Interviewer: The target is a DUF59 domain-containing protein from a Candidatus Woesearchaeota archaeon, with this sequence: MISKKELIEIFEDVIDPEINIDIWTMGLIYDYKIEKDRVWIKMTFTTPTCPFGPELIEEIKSKVLNKGLEFCDIDITFEPPWKPSEDLKEMLGIVD

The starting antibody Fv, numbered sequentially along each chain, is: VH: EVQLVQSGAEVKEPGSSVKVSCKASGGAFRTLSISWVRQAPGQGLEWMGVIDSASGITNYAQKFQGRVTITADESTTTVYMELSSLRSDDTALYYCARAFLWKIEGEWVYDFRDPWGQGTLVTVSS VL: AIRMTQSPSSLSASVGDRVTITCRASQSIDSYLNWYQQKPGKAPKVLIYGASYLQSGVPSRFSGSGSGTDFTLTISRLQPEDFATYYCQQSYSISVSFGGGTKVEIK

Here is the predicted structure of the unmutated complex.
């Protein structure tokens, strides 16, 4: 069984190739459930046509399964649409 | 690096079945989805179906529903495609190809990536 | 099933030519479209995924554009190794379909 901390560490190791910030800090993970032999993840991308989506999903699954889990289910949603947090805007250097 | 190696050419009689193998190496088998595509002589590409290697969940093209069975064997890292009730128009090159099967807004979608297997010629005598 | 209509079915061109191949989907597929190159006796090879993204190792003379229903593959300066058959493929639905192919031949 994977811990909440271990799962978040996996998300922090997965880098969005367009922004070069990890998918956890970006707020792309909307929900997750941890069970004995499986993880379910609800997540999004910055746009509905993210060209790197399949590769990011494969990376997450591989890292989760390497912890010894049997299954990793990933559901992609665009509701609500992704928006950067105020903290993320500061990290990106967005000037008002 | 993922590699896909297919079984050798086969000659079959009408009404029989063929089972083509696709051995995967160089990757985590449980993260792979494997799709099957065929190409009749002088014709274009025709998708047959896909399997998710970990779950064994399959989806078949409507044209082949009831005649095609795709299975995965994790212990040998091999995917199999079996096509039954063969006809002369089933003569084709059969390819396995790496795919990604994922879920968007509750609906399954997938994309093809490299590599493809080398192809297996199945000839159905008339 | 989503029908993919590819045109032309064949074309003749010279080295150095700009070549344009089109693909039309029977319904919107957003940008979930791939382009493949197939040489005789070889398996297809991915050129472009997501309508416009070059696969690693594919020369920059290849480009893709479009979204929704209308898509284009362009070869800006045709090279001798580019004479092949090209296919589009939608990856929007789990029931995958390919275009009929475009054979690019030496003029």
């Amino acid at each position: 069984m994977i811990s909440k901390k271990e799962l978040i560490e996996i998300f922090e190791d997965v880098i969005d190739p367009e922004i070069n910030i990890d998918i956890w800090t970006m707020g792309l993970i909307y929900d997750y459930k941890i069970e004995k032999d499986r993880v379910w993840i609800k997540m999004t991308f910055t746009t509905p046509t993210c060209p790197f989506g399949p590769e990011l999903i494969e990376e997450i699954k591989s890292k989760v399964l390497n912890k010894g889990l049997e299954f990793c289910d990933i559901d992609i949603t665009f509701e609500p649409p992704w928006k950067p947090s105020e903290d993320l805007k500061e990290m990106l250097g967005i000037v008002d | 690096e993922v590699q896909l190696v297919q079984s050798g050419a086969e000659v079959k009689e009408p009404g029989s079945s063929v089972k083509v193998s696709c051995k995967a190496s160089g990757g985590a088998f449980r993260t792979l989805s494997i799709s099957w595509v065929r190409q009749a002589p002088g014709q274009g590409l025709e998708w047959m179906g896909v399997i998710d290697s970990a779950s064994g969940i399959t989806n078949y093209a409507q044209k082949f529903q009831g005649r095609v069975t795709i299975t995965a064997d994790e212990s040998t890292t091999t995917v199999y495609m079996e096509l039954s009730s063969l006809r002369s128009d089933d003569t084709a090159l059969y390819y396995c190809a790496r795919a990604f099967l994922w879920k968007i807004e509750g609906e399954w979608v997938y994309d093809f990536r490299d590599p493809w297997g080398q192809g297996t010629l199945v000839t159905v005598s008339s | 099933a989503i029908r993919m209509t590819q045109s032309p079915s064949s074309l003749s061109a010279s080295v150095g030519d700009r070549v344009t191949i089109t693909c039309r989907a029977s319904q919107s597929i957003d940008s979930y479209l791939n382009w493949y190159q197939q040489k005789p006796g070889k398996a297809p090879k991915v050129l472009i995924y997501g309508a416009s993204y070059l696969q690693s190792g594919v020369p920059s003379r290849f480009s893709g554009s479009g979204s929704g229903t209308d898509f284009t593959l362009t070869i800006s300066r045709l090279q001798p190794e580019d004479f092949a058959t090209y296919y589009c493929q939608q990856s929007y639905s789990i029931s995958v379909s390919f275009g009929g192919g475009t054979k690019v031949e030496i003029k």

Designer: Every structure and outcome here is a computed prediction, with no binding measurements behind it.

Interviewer: What happens with heavy Ile104→Phe and light Ser31→Asn?

Designer: The predicted effect is negative. Heavy Ile104, in CDR-H3, rests against target Ile76 and Phe78, while light Ser31 only grazes target Thr49. The variant has no reliable bound arrangement, so its contacts cannot be read. A rigid ring may fit poorly at 104, but either mutation could be responsible.

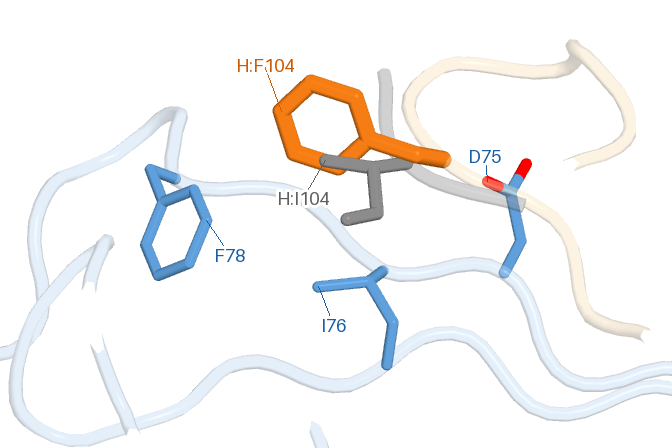
Heavy Ile104→Phe near target Asp75, Ile76 and Phe78, with the old side chain gray, the new one orange and target residues blue. These views use one predicted model apiece and draw its polar contacts as dashes; the text follows the consensus of the predictions, so the two can differ.

Interviewer: What about heavy Ala28→Asn with heavy Trp102→Tyr?

Designer: Predicted affinity increases, and this becomes the reference. In CDR-H1, Asn28 hydrogen-bonds to target Ser62, where alanine had no lasting contact. In CDR-H3, tryptophan covered target Phe45, Gly53, Pro54, Ile57 and Ile76; tyrosine keeps only Ile57. Heavy Gly106 gains a backbone hydrogen bond to target Asp75, as heavy Lys103 loses its salt bridge there. The new polar contacts may outweigh the lost packing, though the mutations' shares are unclear.

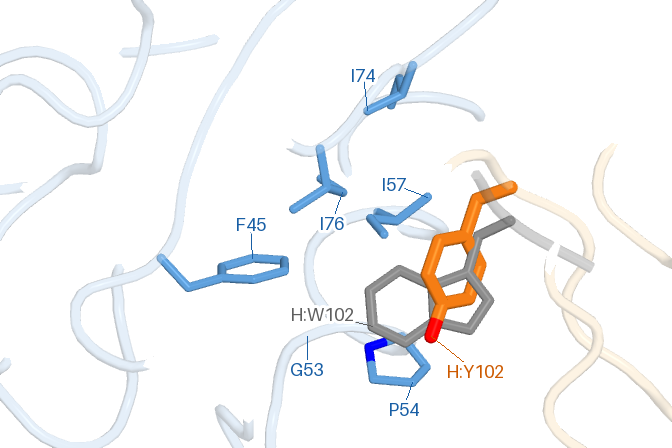
Heavy Trp102→Tyr with target Phe45, Gly53, Pro54, Ile57 and Ile76.

Interviewer: And heavy Thr31→Ala with heavy Phe112→Met?

Designer: The pair is predicted to stabilize the complex and is carried forward. Ala31 gives up threonine's hydrogen bond to target Glu58 but still lies against Lys61 and Ser62. Position 112, in CDR-H3, has no consistent target contact either way. Heavy Asn28 now packs against target Ser62, heavy Arg30 trades a backbone bond to target Glu70 for one to Leu65, and heavy Arg113 loses its salt bridge to target Glu55. Perhaps the smaller residue lets CDR-H1 settle against the helix.

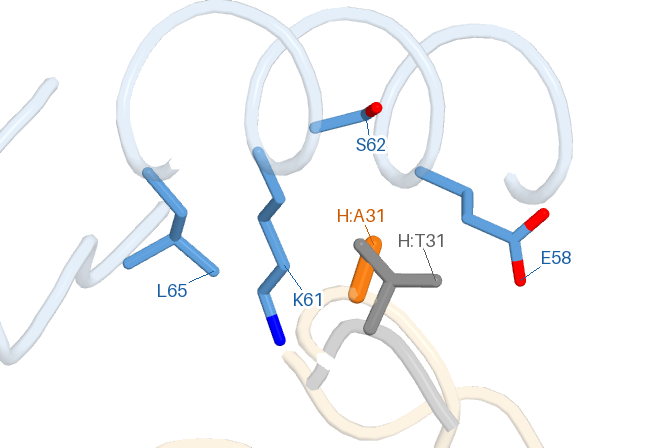
Heavy Thr31→Ala with target Glu58, Lys61, Ser62 and Leu65.

Interviewer: How do heavy Phe100→Glu and heavy Glu105→Lys fare?

Designer: Predicted affinity decreases sharply, and no dependable binding mode emerges. In the reference, Phe100 covers target Pro54, Glu55 and Glu58, while Glu105 hydrogen-bonds along target Asp75 to Phe78. Glutamate at 100 would replace a ring with negative charge beside acidic residues, and lysine at 105 cannot accept side-chain hydrogen bonds as glutamate does. Either could be costly.

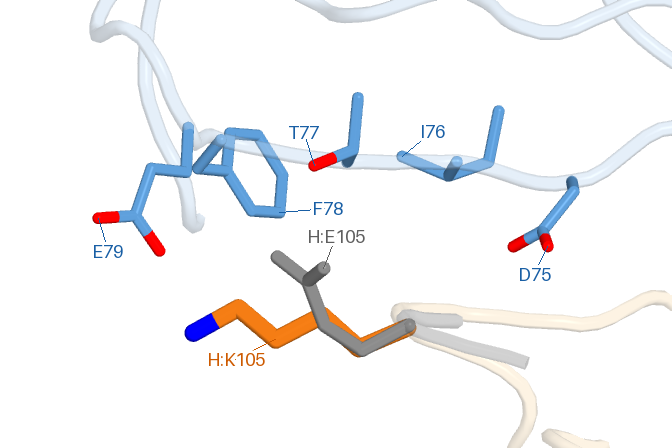
Heavy Glu105→Lys with target Asp75, Ile76, Thr77 and Phe78.

Interviewer: What follows from heavy Ala31→Lys and heavy Ala54→His?

Designer: They are predicted to impair binding severely, leaving the antibody's placement uncertain. Both alanines sit against the target helix, Ala31 at Lys61 and Ser62, and Ala54, in CDR-H2, at Leu65. Larger side chains may crowd it, and the new lysine could repel target Lys61.

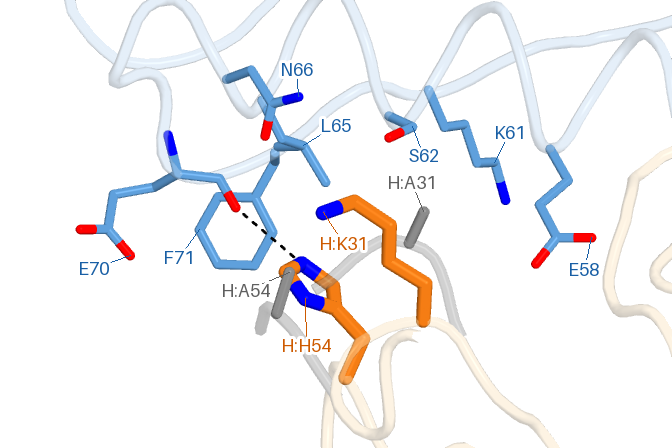
Heavy Ala31→Lys and Ala54→His with target Lys61, Ser62 and Leu65.

Interviewer: What do heavy Leu101→Ile and heavy Lys103→Leu do?

Designer: The predicted effect is positive, making this the new reference. The contacts don't readily explain it. Ile101 only brushes target Lys61, losing leucine's backbone hydrogen bond. Leu103, like lysine, pairs its backbone with target Ile74 and Ile76 and leans on Asp75. With the salt bridge already gone, a less flexible, uncharged side chain may suit this strand pairing.

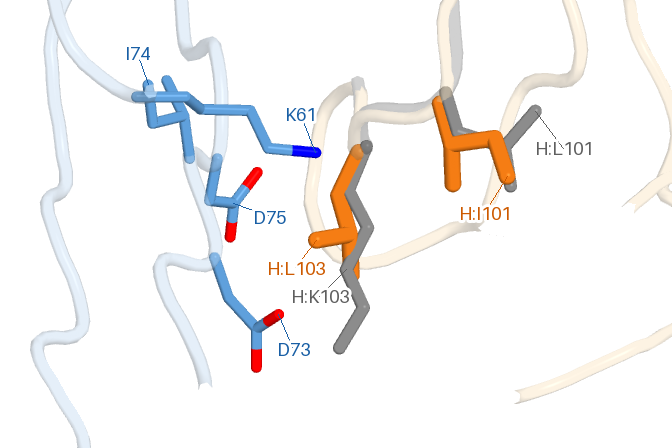
Heavy Lys103→Leu and Leu101→Ile with target Lys61, Ile74 and Asp75.

Interviewer: How about heavy Ile104→Trp with heavy Arg113→Leu?

Designer: This is predicted to destabilize the complex substantially. Trp104 packs against target Ile76 and Phe78, where isoleucine now just skims Asp75 and Ile76. But Leu113 loses arginine's contact with target Pro54, light Tyr49 and Tyr53 leave target Pro51, and Tyr53 loses its hydrogen bond to target Thr49. Either mutation might shift the antibody enough to loosen the light chain.

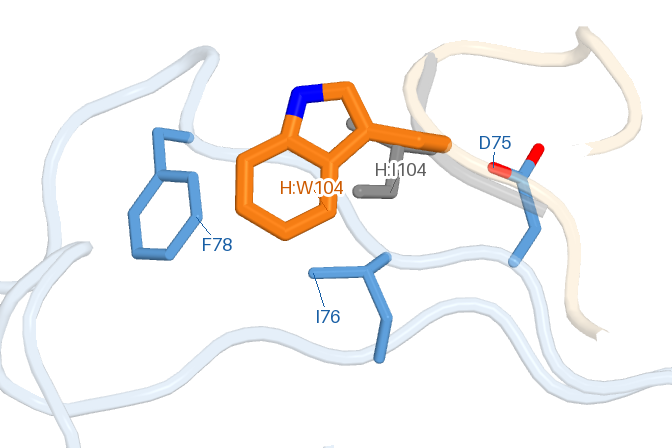
Heavy Ile104→Trp with target Asp75, Ile76 and Phe78.

Interviewer: And heavy Ser55→Thr with light Ile94→Leu?

Designer: Predicted affinity falls. Thr55 meets target Phe71 as serine does, and light 94, in CDR-L3, has no persistent contact either way. Heavy Ile57 gains packing on Phe71, but contacts vanish between heavy Asn28 and target Asn66, heavy Ala54 and target Leu65, and light Tyr49 and target Pro51. Threonine's extra methyl may nudge CDR-H2 aside.

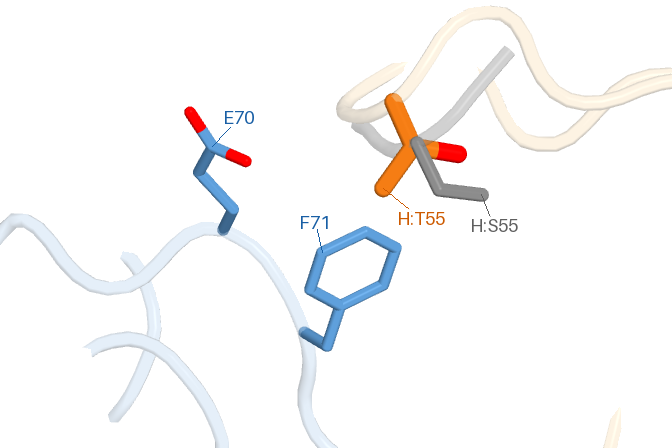
Heavy Ser55→Thr with target Glu70 and Phe71.

Interviewer: What comes of heavy Ile101→Val and heavy Glu105→Asn?

Designer: The predicted effect is neutral, so the reference stands. Val101 recovers the backbone hydrogen bond to target Lys61. Asn105 keeps glutamate's interactions with target Asp75, Ile76 and Thr77, but misses the Phe78 backbone, perhaps because it is shorter.

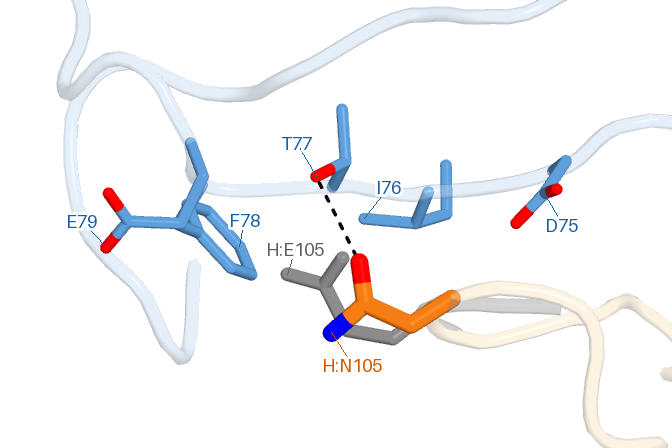
Heavy Glu105→Asn with target Asp75, Ile76, Thr77 and Phe78.

Interviewer: Suppose heavy Glu105→Asn comes with heavy Ile57→Val?

Designer: Predicted affinity is essentially unchanged, and neither is kept. Heavy 57 only grazes target Phe71 with either side chain. Asn105 again hydrogen-bonds to target Asp75, Ile76 and Thr77, although it loses the Thr77 packing and the Phe78 bond. Negative charge seems dispensable here.

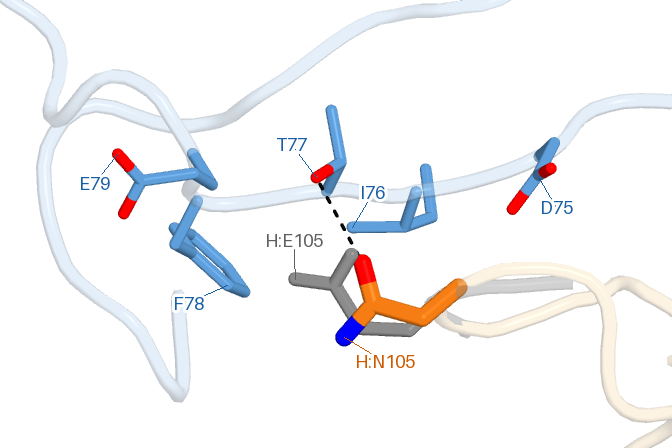
Heavy Glu105→Asn beside target Asp75 through Glu79.

Interviewer: What about heavy Ser55→Thr with light Tyr32→Arg?

Designer: The combination is predicted to impair binding. Thr55 stays against target Phe71, and light 32, in CDR-L1, makes no regular contact before or after. Heavy Arg30 regains its bond to target Glu70 and heavy Arg113 its salt bridge to target Glu55, yet heavy Ala54 again leaves target Leu65. That repetition casts suspicion on threonine, without isolating it.

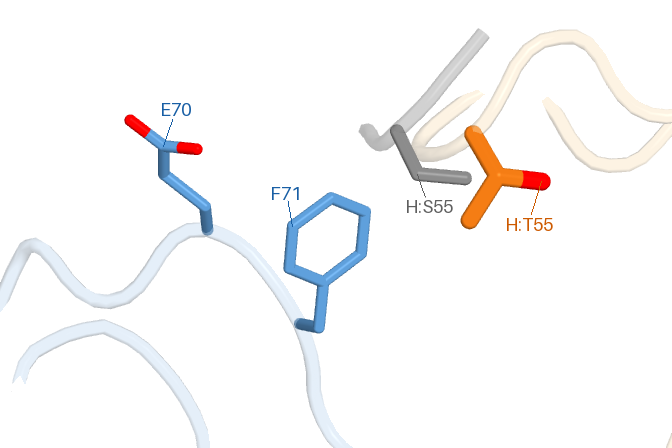
Heavy Ser55→Thr beside target Glu70 and Phe71.

Interviewer: And heavy Tyr102→Leu with heavy Glu105→Asn?

Designer: The predicted effect is negative. Leu102 adds target Pro54 to the Ile57 contact, and heavy Arg30, Ile104 and Arg113 gain contacts too. However, the strand pairing frays: heavy Leu103 loses its bond to target Ile74, heavy Asn105 and Gly106 lose theirs to target Asp75, and Asn105 holds only Ile76 and Phe78. Heavy Ala54 also leaves target Leu65. Since Asn105 is tolerated in other pairings, leucine is the likelier cause.

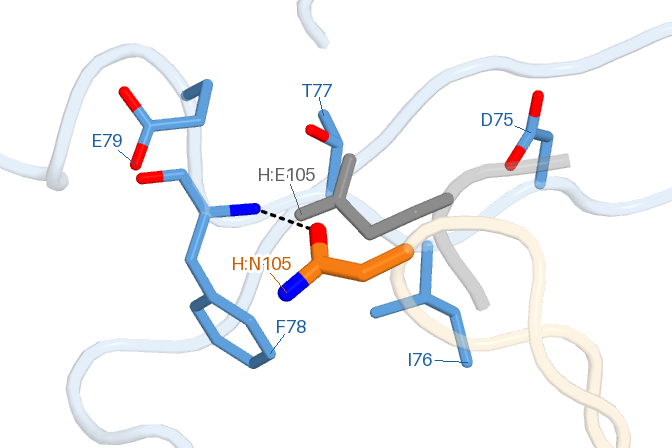
Heavy Glu105→Asn alongside target Asp75, Ile76, Thr77 and Phe78.

Interviewer: What happens on reverting heavy Asn28→Ala and heavy Leu103→Lys?

Designer: Predicted affinity decreases. Ala28 cannot make asparagine's hydrogen bonds to target Ser62 and Asn66, and scarcely reaches Ser62. Lys103 keeps leucine's contacts without forming a salt bridge. Heavy Arg30 gains packing on target Leu65, while heavy Glu105 loses its bond to target Asp75. This supports keeping the two earlier mutations, without separating them.

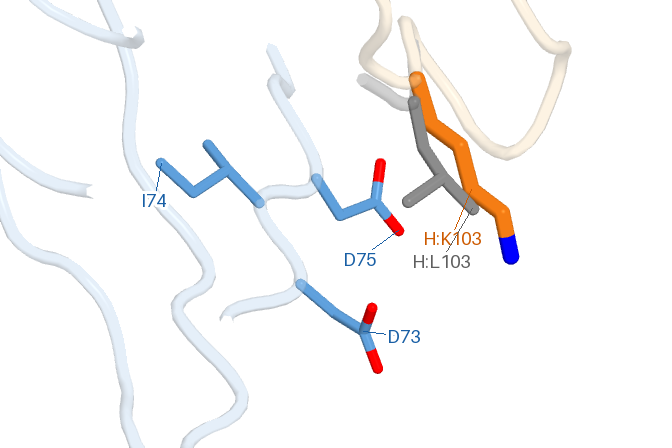
Heavy Leu103→Lys with target Asp73, Ile74 and Asp75.

Interviewer: How do heavy Asp52→Asn and light Tyr49→Leu turn out?

Designer: They are predicted to destabilize the complex greatly. Heavy 52 remains at the fringe of target Lys61, though without a charge that could attract it. At light framework position 49, leucine hardly reaches target Pro51, against which tyrosine packs; aromatic rings often suit proline. Light Tyr53 also loses target Thr49, and heavy Ala54 loses target Leu65. New bonds from heavy Arg113 and light Tyr32 to the target backbone apparently don't compensate.

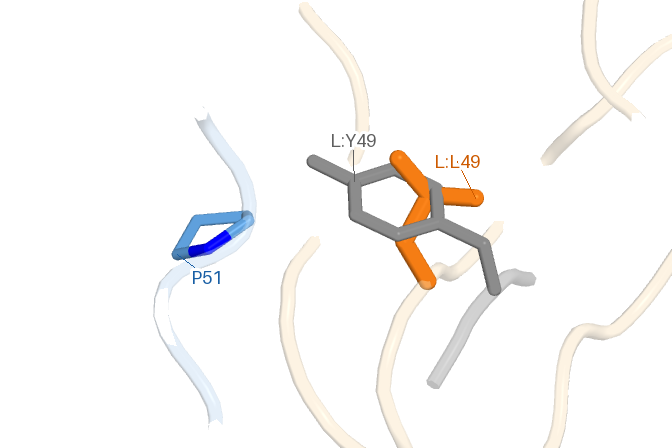
Light Tyr49→Leu with target Pro51.

Interviewer: And heavy Phe100→Met with light Tyr49→Thr?

Designer: The predicted effect is negative. Met100 retains target Pro54 and Glu58, exchanging Glu55 for Ile57, while light Thr49 has no stable contact with target Pro51. Both mutations remove a ring from beside a proline, so either may contribute.

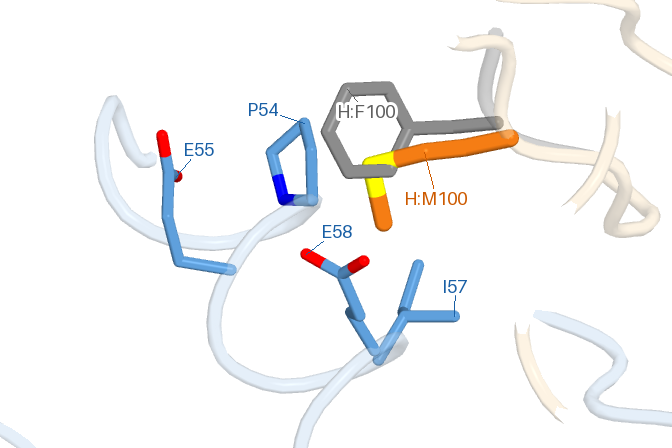
Heavy Phe100→Met with target Pro54, Glu55, Ile57 and Glu58.

Interviewer: Which design comes out best overall?

Designer: The one carrying heavy Ala28→Asn, Thr31→Ala, Leu101→Ile, Trp102→Tyr, Lys103→Leu and Phe112→Met. Its predicted binding is far better than the start's, and its interface is modelled with confidence. Its sequence is: VH: EVQLVQSGAEVKEPGSSVKVSCKASGGNFRALSISWVRQAPGQGLEWMGVIDSASGITNYAQKFQGRVTITADESTTTVYMELSSLRSDDTALYYCARAFIYLIEGEWVYDMRDPWGQGTLVTVSS VL: AIRMTQSPSSLSASVGDRVTITCRASQSIDSYLNWYQQKPGKAPKVLIYGASYLQSGVPSRFSGSGSGTDFTLTISRLQPEDFATYYCQQSYSISVSFGGGTKVEIK

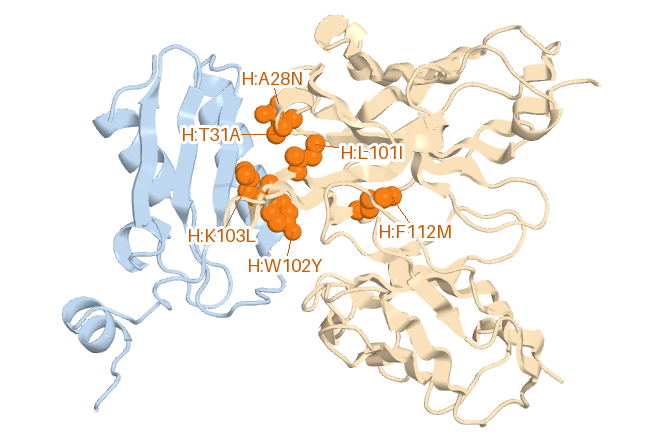
The final complex, with the target pale blue, the binder pale orange and side chains that differ from the start as orange spheres.

Interviewer: So what does this target want from a binder?

Designer: The predictions favor a CDR-H3 whose backbone pairs with target Ile74 to Ile76, using leucine at heavy 103, glutamate or asparagine at 105 to hydrogen-bond with target Thr77, and glycine at 106. Along the target helix, they favor aromatic heavy Phe100 over Pro54, heavy Tyr102 against Ile57, heavy Arg98 salt-bridging Glu58, and polar heavy Asn28 at Ser62 and Asn66. Heavy 31, 54 and 55 appear best kept small, and light Tyr49 and Tyr53 supply rings for target Pro51.

Because the mutations come in pairs, the warnings are inferences: avoid large aromatics at heavy 104, acid at heavy 100, lysine at heavy 105, bulk against the helix, and losing the ring at light 49. Extra local packing does not appear worth disturbing the strand pairing or the light chain's hold.